The target was a ChrR-like cupin domain-containing protein from unclassified Candidatus Rokubacteria, possibly represented here by a single domain. Its sequence was: MSEPPISQYVDVGAVPWQERYPGVHWKVLWEDPVRKARAILIRYEAGATIPRHRHVGDEQIFVLEGSVSDDTGTCTAGNYARRPPGCVHAVASKTGALVLAITTGPTEPL

The site spanned several strands and loops, mixing charged side chains with prolines and a tyrosine. The design set against it was a helical minibinder of 81 residues, which began as: SRQERNRARLEQVEKRLKEILAEMKKMGDKASPEARKEYEKLRAEYAVLAKKVKISSKRAFKLLSEVEYLDIEVSIEKAKV

The two are predicted to dock like this:
């Protein structure tokens, strides 16, 4: 009889911040390299941008603090946005933001 | 000057990152854990230097995101076999 997997708990405070892009910091909470999937806590400094890119997989976000925008809208604290596979955009945060992102593939720089 | 030193270091780190990326592309799944560890360390330094030197967001993003894109291309090629 194989053992079922158990719950995975993460002490987010113990995960180090790493500046992934200028002004954009990550805490990787979980990842599956086989499925190319991640759960990431992202902190945007005020004025930070992520240049034009394509989402190869799905990205779901929930904004915990501040807001993030692209050319089609803004996601504010307490709200959710989804970038379906193939979505192309650039993202900005004027005021800064804290965002939980769940992804199932990489971003393709354009 | 400090700005000249930062720019020189940025160019050095950028060159080394490109060398590591080329090696990882050549090795695919067999790329050493040491190469990936060095890449992650230098990527963090590059992000800091890019802000200090004020290079374009596009230049920085393209270099710093290349590993994830490379990994997905390797996976796609394996699925075709």
């Amino acid at each position: 009889m194989s053992e079922p997997p158990i719950s995975q708990y993460v002490d987010v405070g113990a995960v180090p911040w790493q500046e992934r892009y200028p002004g954009v910091h990550w805490k990787v909470l979980w990842e599956d390299p086989v499925r190319k999937a991640r759960a990431i806590l992202i902190r945007y400094e005020a004025g930070a941008t992520i240049p034009r890119h394509r989402h190869v997989g799905d990205e779901q976000i929930f904004v915990l603090e501040g807001s993030v925008s692209d050319d089609t809208g803004t996601c504010t604290a307490g709200n959710y946005a989804r970038r379906p596979p193939g979505c192309v955009h650039a993202v900005a945060s004027k005021t800064g933001a804290l965002v939980l992102a769940i992804t199932t593939g990489p971003t393709e720089p354009l | 000057s400090r700005q000249e030193r930062n720019r020189a270091r940025l160019e050095q780190v950028e060159k080394r990152l490109k060398e590591i990326l080329a090696e990882m592309k050549k090795m695919g799944d067999k790329a050493s854990p040491e190469a990936r560890k060095e890449y992650e360390k230098l990527r963090a330094e590059y992000a800091v230097l890019a802000k200090k030197v004020k290079i374009s967001s596009k230049r920085a993003f393209k270099l710093l995101s290349e590993v994830e894109y490379l990994d997905i291309e390797v996976s796609i090629e394996k699925a075709k076999v």

On the target, the site included the stretch from Q18 to G23, a group comprising E31, P33, V34, K36 and R38, and the segments T49 to H53 and P106 to L110. All structures and binding outcomes here are computer predictions, with designs compared by a model's rating of the interface rather than by experiment. Each candidate was made from, and compared with, the baseline, meaning the best design up to that point. The first baseline was the starting design, which could not be placed on the target with confidence.

The first candidate carried K58R and E68D, both in binder helix 3, and predicted binding was improved. A defined pose emerged, with D68 forming salt bridges to target R20 and R38, and R58 hydrogen bonding to the backbone of target L110. Aspartate holds its charge closer to the helix than glutamate does, which may have suited the arginine pair, although the two substitutions were not separated. Both entered the baseline.

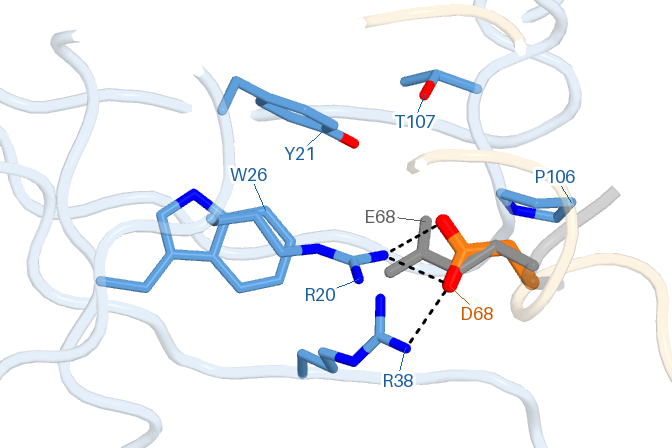
E68D near target R20, Y21 and R38, with the old side chain in gray, the new one in orange and target residues in blue. In every panel, a dashed line is a polar contact in that particular model; some don't hold up in repeat predictions, and the text doesn't count them.

R58K, F61M and K78L, all in helix 3, reduced predicted binding and were dropped. In the baseline, F61 lay against target Y21, I50, P51, H53 and P109, while K78 had no consistent partner. The candidate had no reliable pose. Exchanging a broad aromatic ring for a flexible methionine was a plausible cause, though the change at binder position 58 could have contributed.

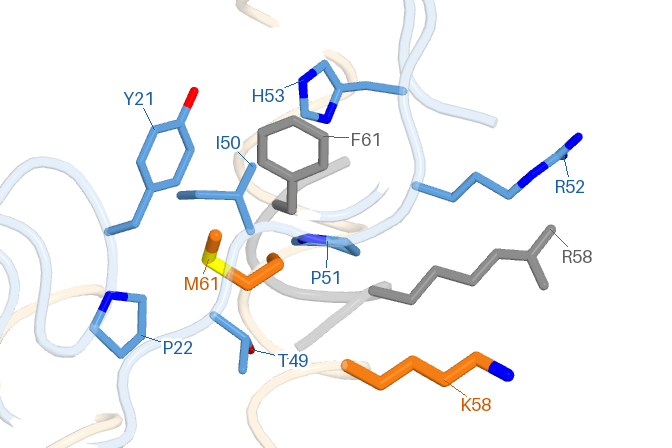
F61M and R58K, with target Y21, I50, P51 and H53.

With K51L in helix 2 and L64E and D68Q in helix 3, predicted affinity fell sharply, and the baseline stood. K51 had formed salt bridges to target E19 and E45, L64 had rested on target Y21, and D68 had paired with the target's arginines. The candidate removed two complementary charges and put an acid where a nonpolar side chain had met a ring. Any of these could explain why it no longer docked convincingly.

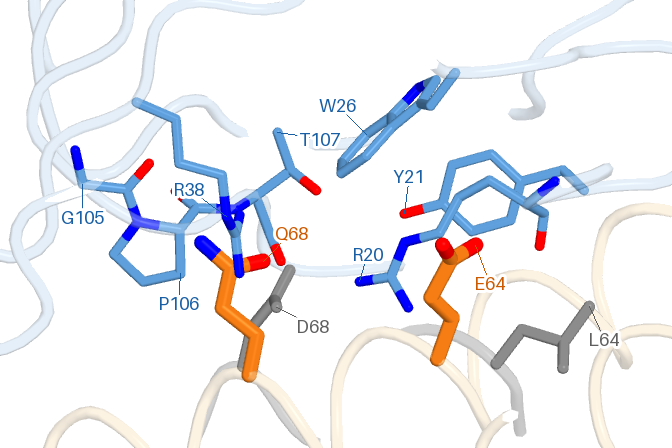
D68Q and L64E laid onto the earlier design's pose, near target R20, Y21 and R38.

The helix 2 pair R43K and A47K was inferior by the score and was not kept. Binder R43 had lain along target R20 despite their shared charge, and A47 had sat against target E19 and Y21. A long, charged lysine may have fitted poorly in the alanine's place, but without a trustworthy pose neither substitution could be singled out.

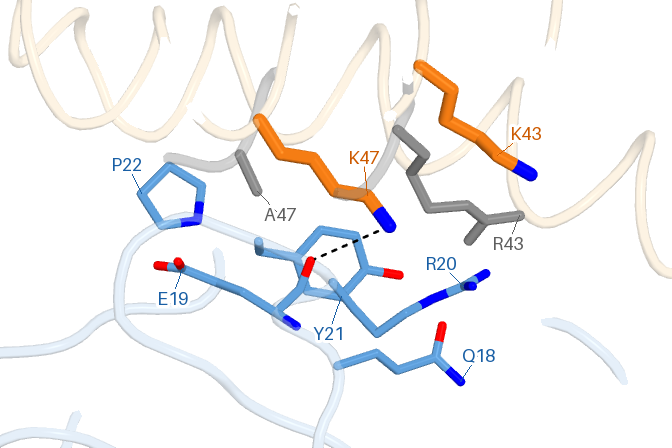
A47K and R43K beside target E19, R20 and Y21.

Next came S65N, I72M and S75R in helix 3, and predicted affinity rose greatly. N65 kept the serine's contact with target P109 and added hydrogen bonds to target Y21 and the T107 backbone. M72 reached target P33 and K36, where isoleucine had made no lasting contact. R75 formed a salt bridge with target E31, whereas the serine had simply rested on P33. Elsewhere, binder R43 gained a hydrogen bond to the target R20 backbone, binder Y69 shifted from target E108 to K36, and binder S57 eased off target P51. The longer side chains seemed to bring more of the helix into contact, and all three were carried forward.

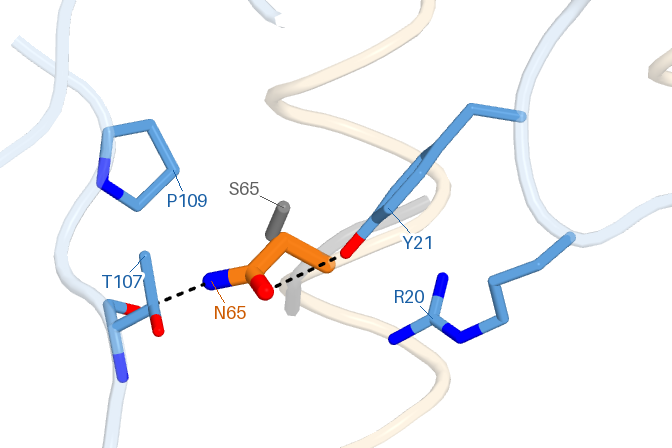
S65N among target Y21, T107 and P109.

The predicted effect of D71E with M72S was strongly negative, so neither was retained. D71 had no regular contact with the target, whereas M72 had leaned on target P33 and K36. Serine is probably too short and polar to replace that packing, making M72S the likelier reason that the pose became uncertain.

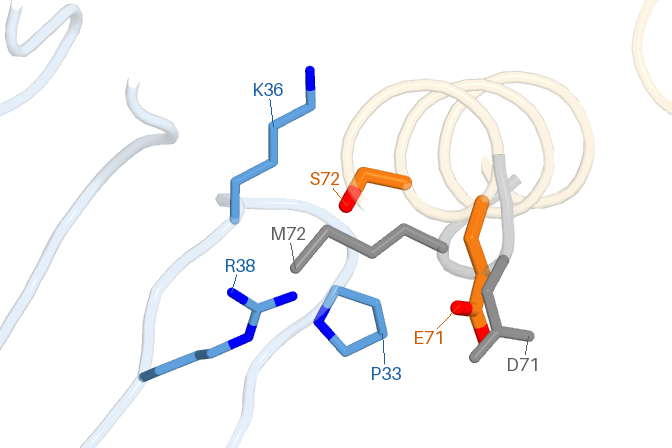
M72S and D71E, with target P33, K36 and R38.

R43Y in helix 2, combined with K62W in helix 3, was expected to hurt and was set aside. Y43 preserved the arginine's packing and backbone hydrogen bond at target R20 while removing the like charge. W62 touched target L110 as well as P109, which the lysine had already reached. Binder N65 gained a hydrogen bond to target T107, and binder E73 a salt bridge to target K36. These apparently favorable contacts did not explain the result.

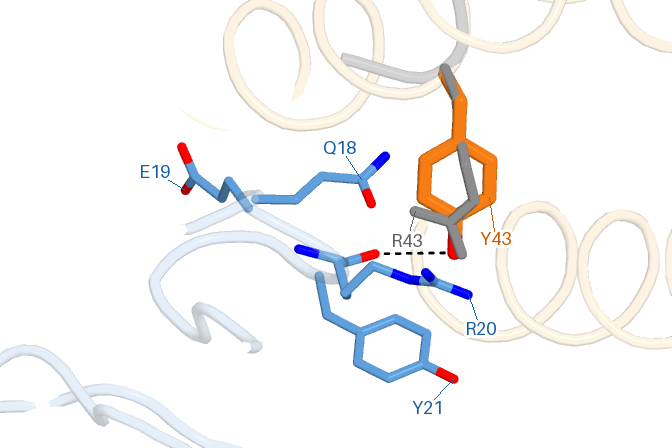
R43Y alongside target Q18, E19, R20 and Y21.

The single substitution D68P greatly reduced predicted binding, and aspartate stayed. Proline could not supply the salt bridges to target R20 and R38, and no dependable pose remained. It also lacks the backbone amide hydrogen that a helix uses, so distortion of helix 3 may have added to the loss of charge.

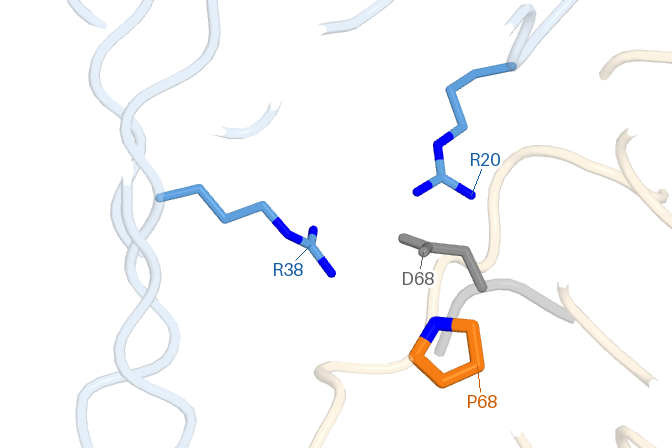
D68P opposite target R20 and R38.

The single substitution A47I, in helix 2, was far superior by the score and joined the baseline. Alanine had by then contacted only target E19, while isoleucine covered E19, Y21 and P22. Its branched hydrocarbon probably filled space against the tyrosine and proline rings. That apparently outweighed losing the salt bridge from binder K51 to target E45 and the contact of binder A60 with target P22. Lysine had appeared here in an unsuccessful candidate, suggesting that nonpolar character mattered along with size.

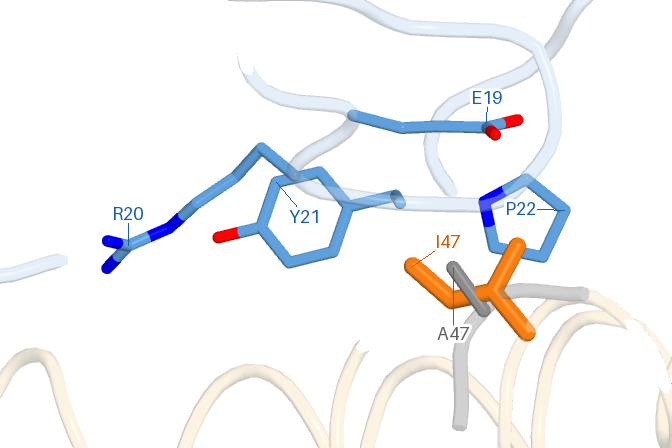
A47I next to target E19, Y21 and P22.

When F61L and D68E were made together in helix 3, predicted affinity fell steeply, and both were discarded. L61 kept most of the phenylalanine's partners but missed target H53. E68 still bridged target R20 and R38, yet lost the aspartate's contact with P106 and its hydrogen bond to the T107 backbone. Binder I47 also came away from target Y21 and P22. Both substitutions preserved general chemical character, so shape and reach probably mattered at one or both positions.

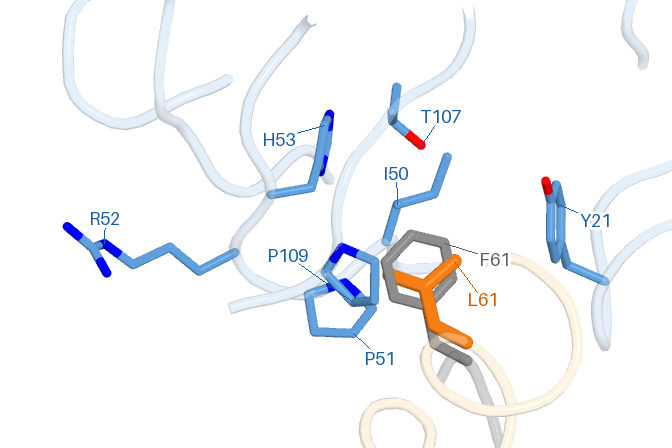
F61L among target Y21, I50, P51, H53 and P109.

A candidate with K51H in helix 2 and S57I in helix 3 had a negative predicted effect and was not adopted. H51 stayed against target P22, but the salt bridge to target E19 became a hydrogen bond. I57 settled on target P51, which serine had only grazed, while binder I47 lost target P22. The added nonpolar contact may have been too little to repay the lost charge pairing.

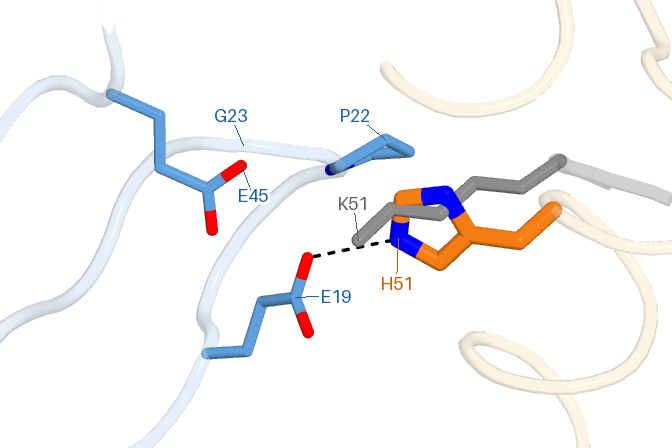
K51H near target E19, P22 and E45.

Y69N, alone in helix 3, left predicted binding essentially unchanged, and the baseline kept its tyrosine. That residue had packed against target P106 and E108 and hydrogen bonded to E108, whereas asparagine only brushed P106 and T107. Binder D68 gained a hydrogen bond to target Y21, and binder M72 lost target R38. Either the ring contributed little or the changes offset one another.

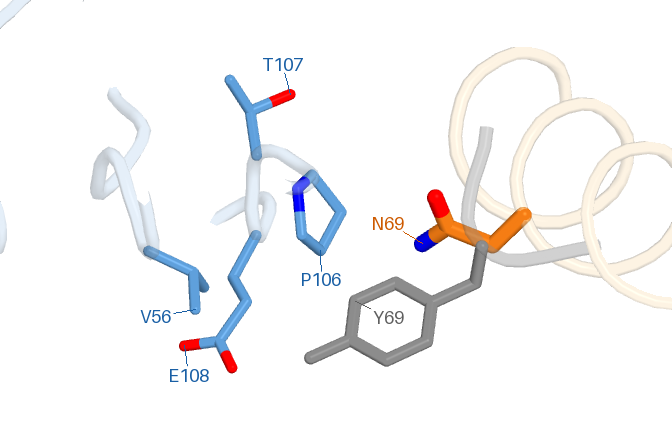
Y69N with target P106, T107 and E108.

R58W and N65Y, both in helix 3, were together inferior by the score and were left behind. W58 lay on target L110, which arginine had scarcely reached. Y65 spread over target T107, E108 and P109 and kept the bond to the T107 backbone, but lacked the asparagine's hydrogen bonds to the Y21 and T107 side chains. A compact polar group may have been worth more here than extra surface.

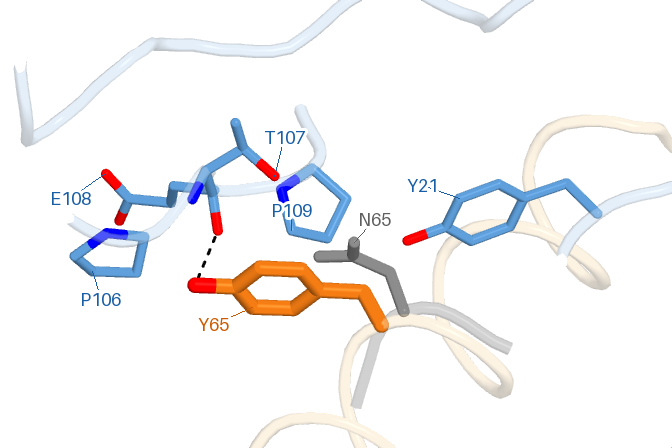
N65Y beside target Y21, T107, E108 and P109.

The predicted effect of V67D in helix 3 was about neutral, so valine remained. Aspartate turned a marginal contact with target R20 into a salt bridge, while binder M72 lost its contact with target R38. Because R20 was already paired with binder D68, a second acid may have gained little beyond the cost of shedding its water.

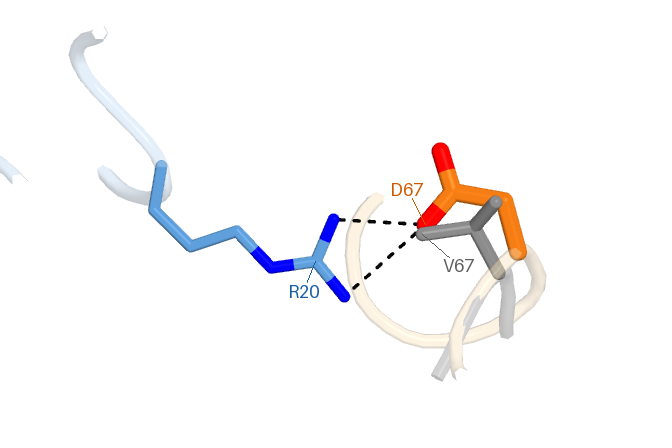
V67D and target R20.

Three helix 3 substitutions, R58Y, D68Q and M72Y, were expected to hurt considerably and were rejected. Y58 gained packing against target L110, and Y72 kept the methionine's contacts with target K36 and R38 but not G105. Q68 retained the hydrogen bond to the target T107 backbone but, being neutral, lost the salt bridges to R20 and R38. Binder R43 also let go of target R20. The missing charge was a likely contributor, though it was not tested alone.

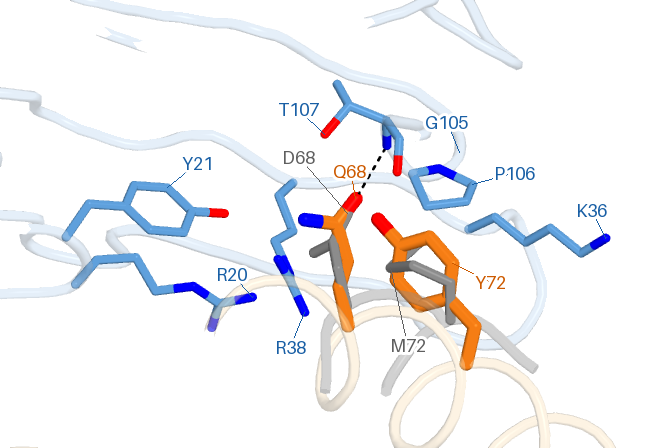
M72Y and D68Q near target R20, K36, R38 and T107.

Predicted affinity held roughly steady with R43Q in helix 2 and R58K in helix 3, and the baseline did not move. Q43 traded the arginine's contacts at target R20 for hydrogen bonds to target Q18 and the E19 backbone. K58, like the arginine, only skimmed target P51 and L110. This tolerance hinted that F61M had been the more damaging change in the earlier candidate containing R58K.

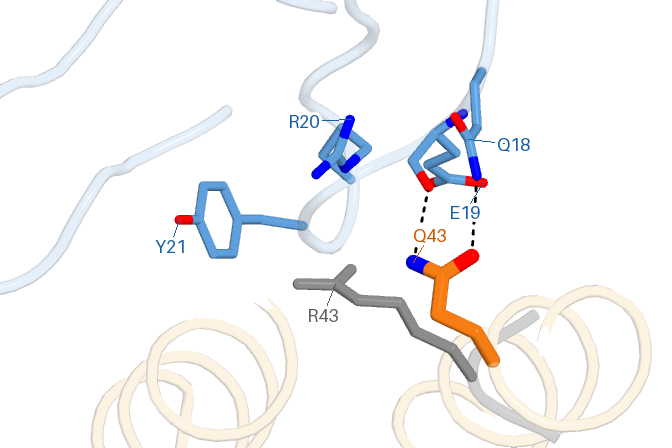
R43Q along target Q18, E19 and R20.

N65S and M72I restored two starting residues in helix 3, and predicted binding was much reduced, so neither was kept. S65 lost the hydrogen bonds to target Y21 and T107 and hardly met P109. I72 contacted target K36 and P106 instead of K36, R38 and G105. Binder R75 was still present, which implied that N65, M72 or both had supplied an important part of the trio's earlier gain.

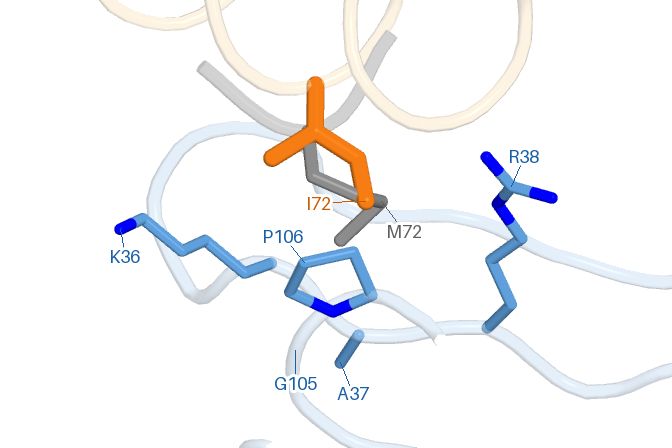
M72I with target K36, R38, G105 and P106.

Y69N paired with I76S, both in helix 3, was expected to help and became the baseline. N69 gave up the tyrosine's contacts with target P106 and E108 for a hydrogen bond to the T107 backbone. S76 hydrogen bonded to the backbone of target P33, a residue that isoleucine had only brushed. Binder K62 also gained contact with target P109, and binder D68 a hydrogen bond to target Y21. Since Y69N alone had been neutral, the gain probably came from I76S, either by itself or in cooperation with N69.

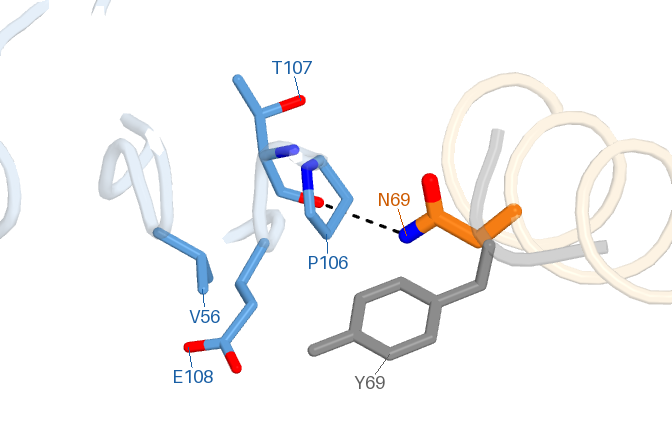
Y69N near target V56, P106, T107 and E108.

The best design overall carried A47I, K58R, S65N, E68D, Y69N, I72M, S75R and I76S. Its predicted binding was greatly improved over the start, and its interface was modelled with confidence. Its sequence was: SRQERNRARLEQVEKRLKEILAEMKKMGDKASPEARKEYEKLRAEYIVLAKKVKISSRRAFKLLNEVDNLDMEVRSEKAKV

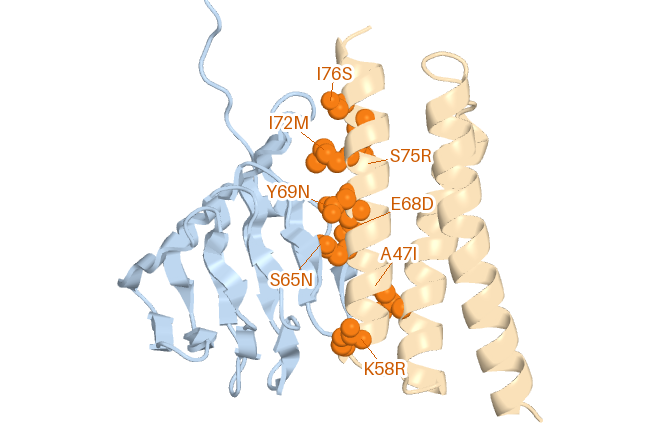
The whole final complex, with the target in pale blue, the binder in pale orange and side chains that differ from the start as orange spheres.

For this target, the predictions favored a nonpolar center built around target Y21. Binder I47 covered the target from E19 to P22, binder L64 rested on Y21, and the ring of binder F61 spanned target Y21, I50, P51, H53 and P109. Beside that center, they favored short polar side chains: aspartate at binder position 68, facing target R20 and R38 and paired with R20 in the final model, and asparagine at 65, bonded to target T107. Further out, the preferred binder residues were a flexible methionine at 72 against target P33, K36 and R38, positive charges at 51 and 75 opposite target E19 and E31, and small hydrogen-bonding groups at 69 and 76 toward the target backbone. Binder positions 43, 58 and 67 tolerated some change.

The predictions argued most directly against proline at binder position 68. Candidates with several substitutions also cautioned against lengthening or neutralizing that acid, removing the ring at 61, putting a charge at 47 or 64, removing the charge at 51, or replacing N65 or M72. Extra aromatic bulk around the edge and a second acid at target R20 added contacts without improving predicted binding.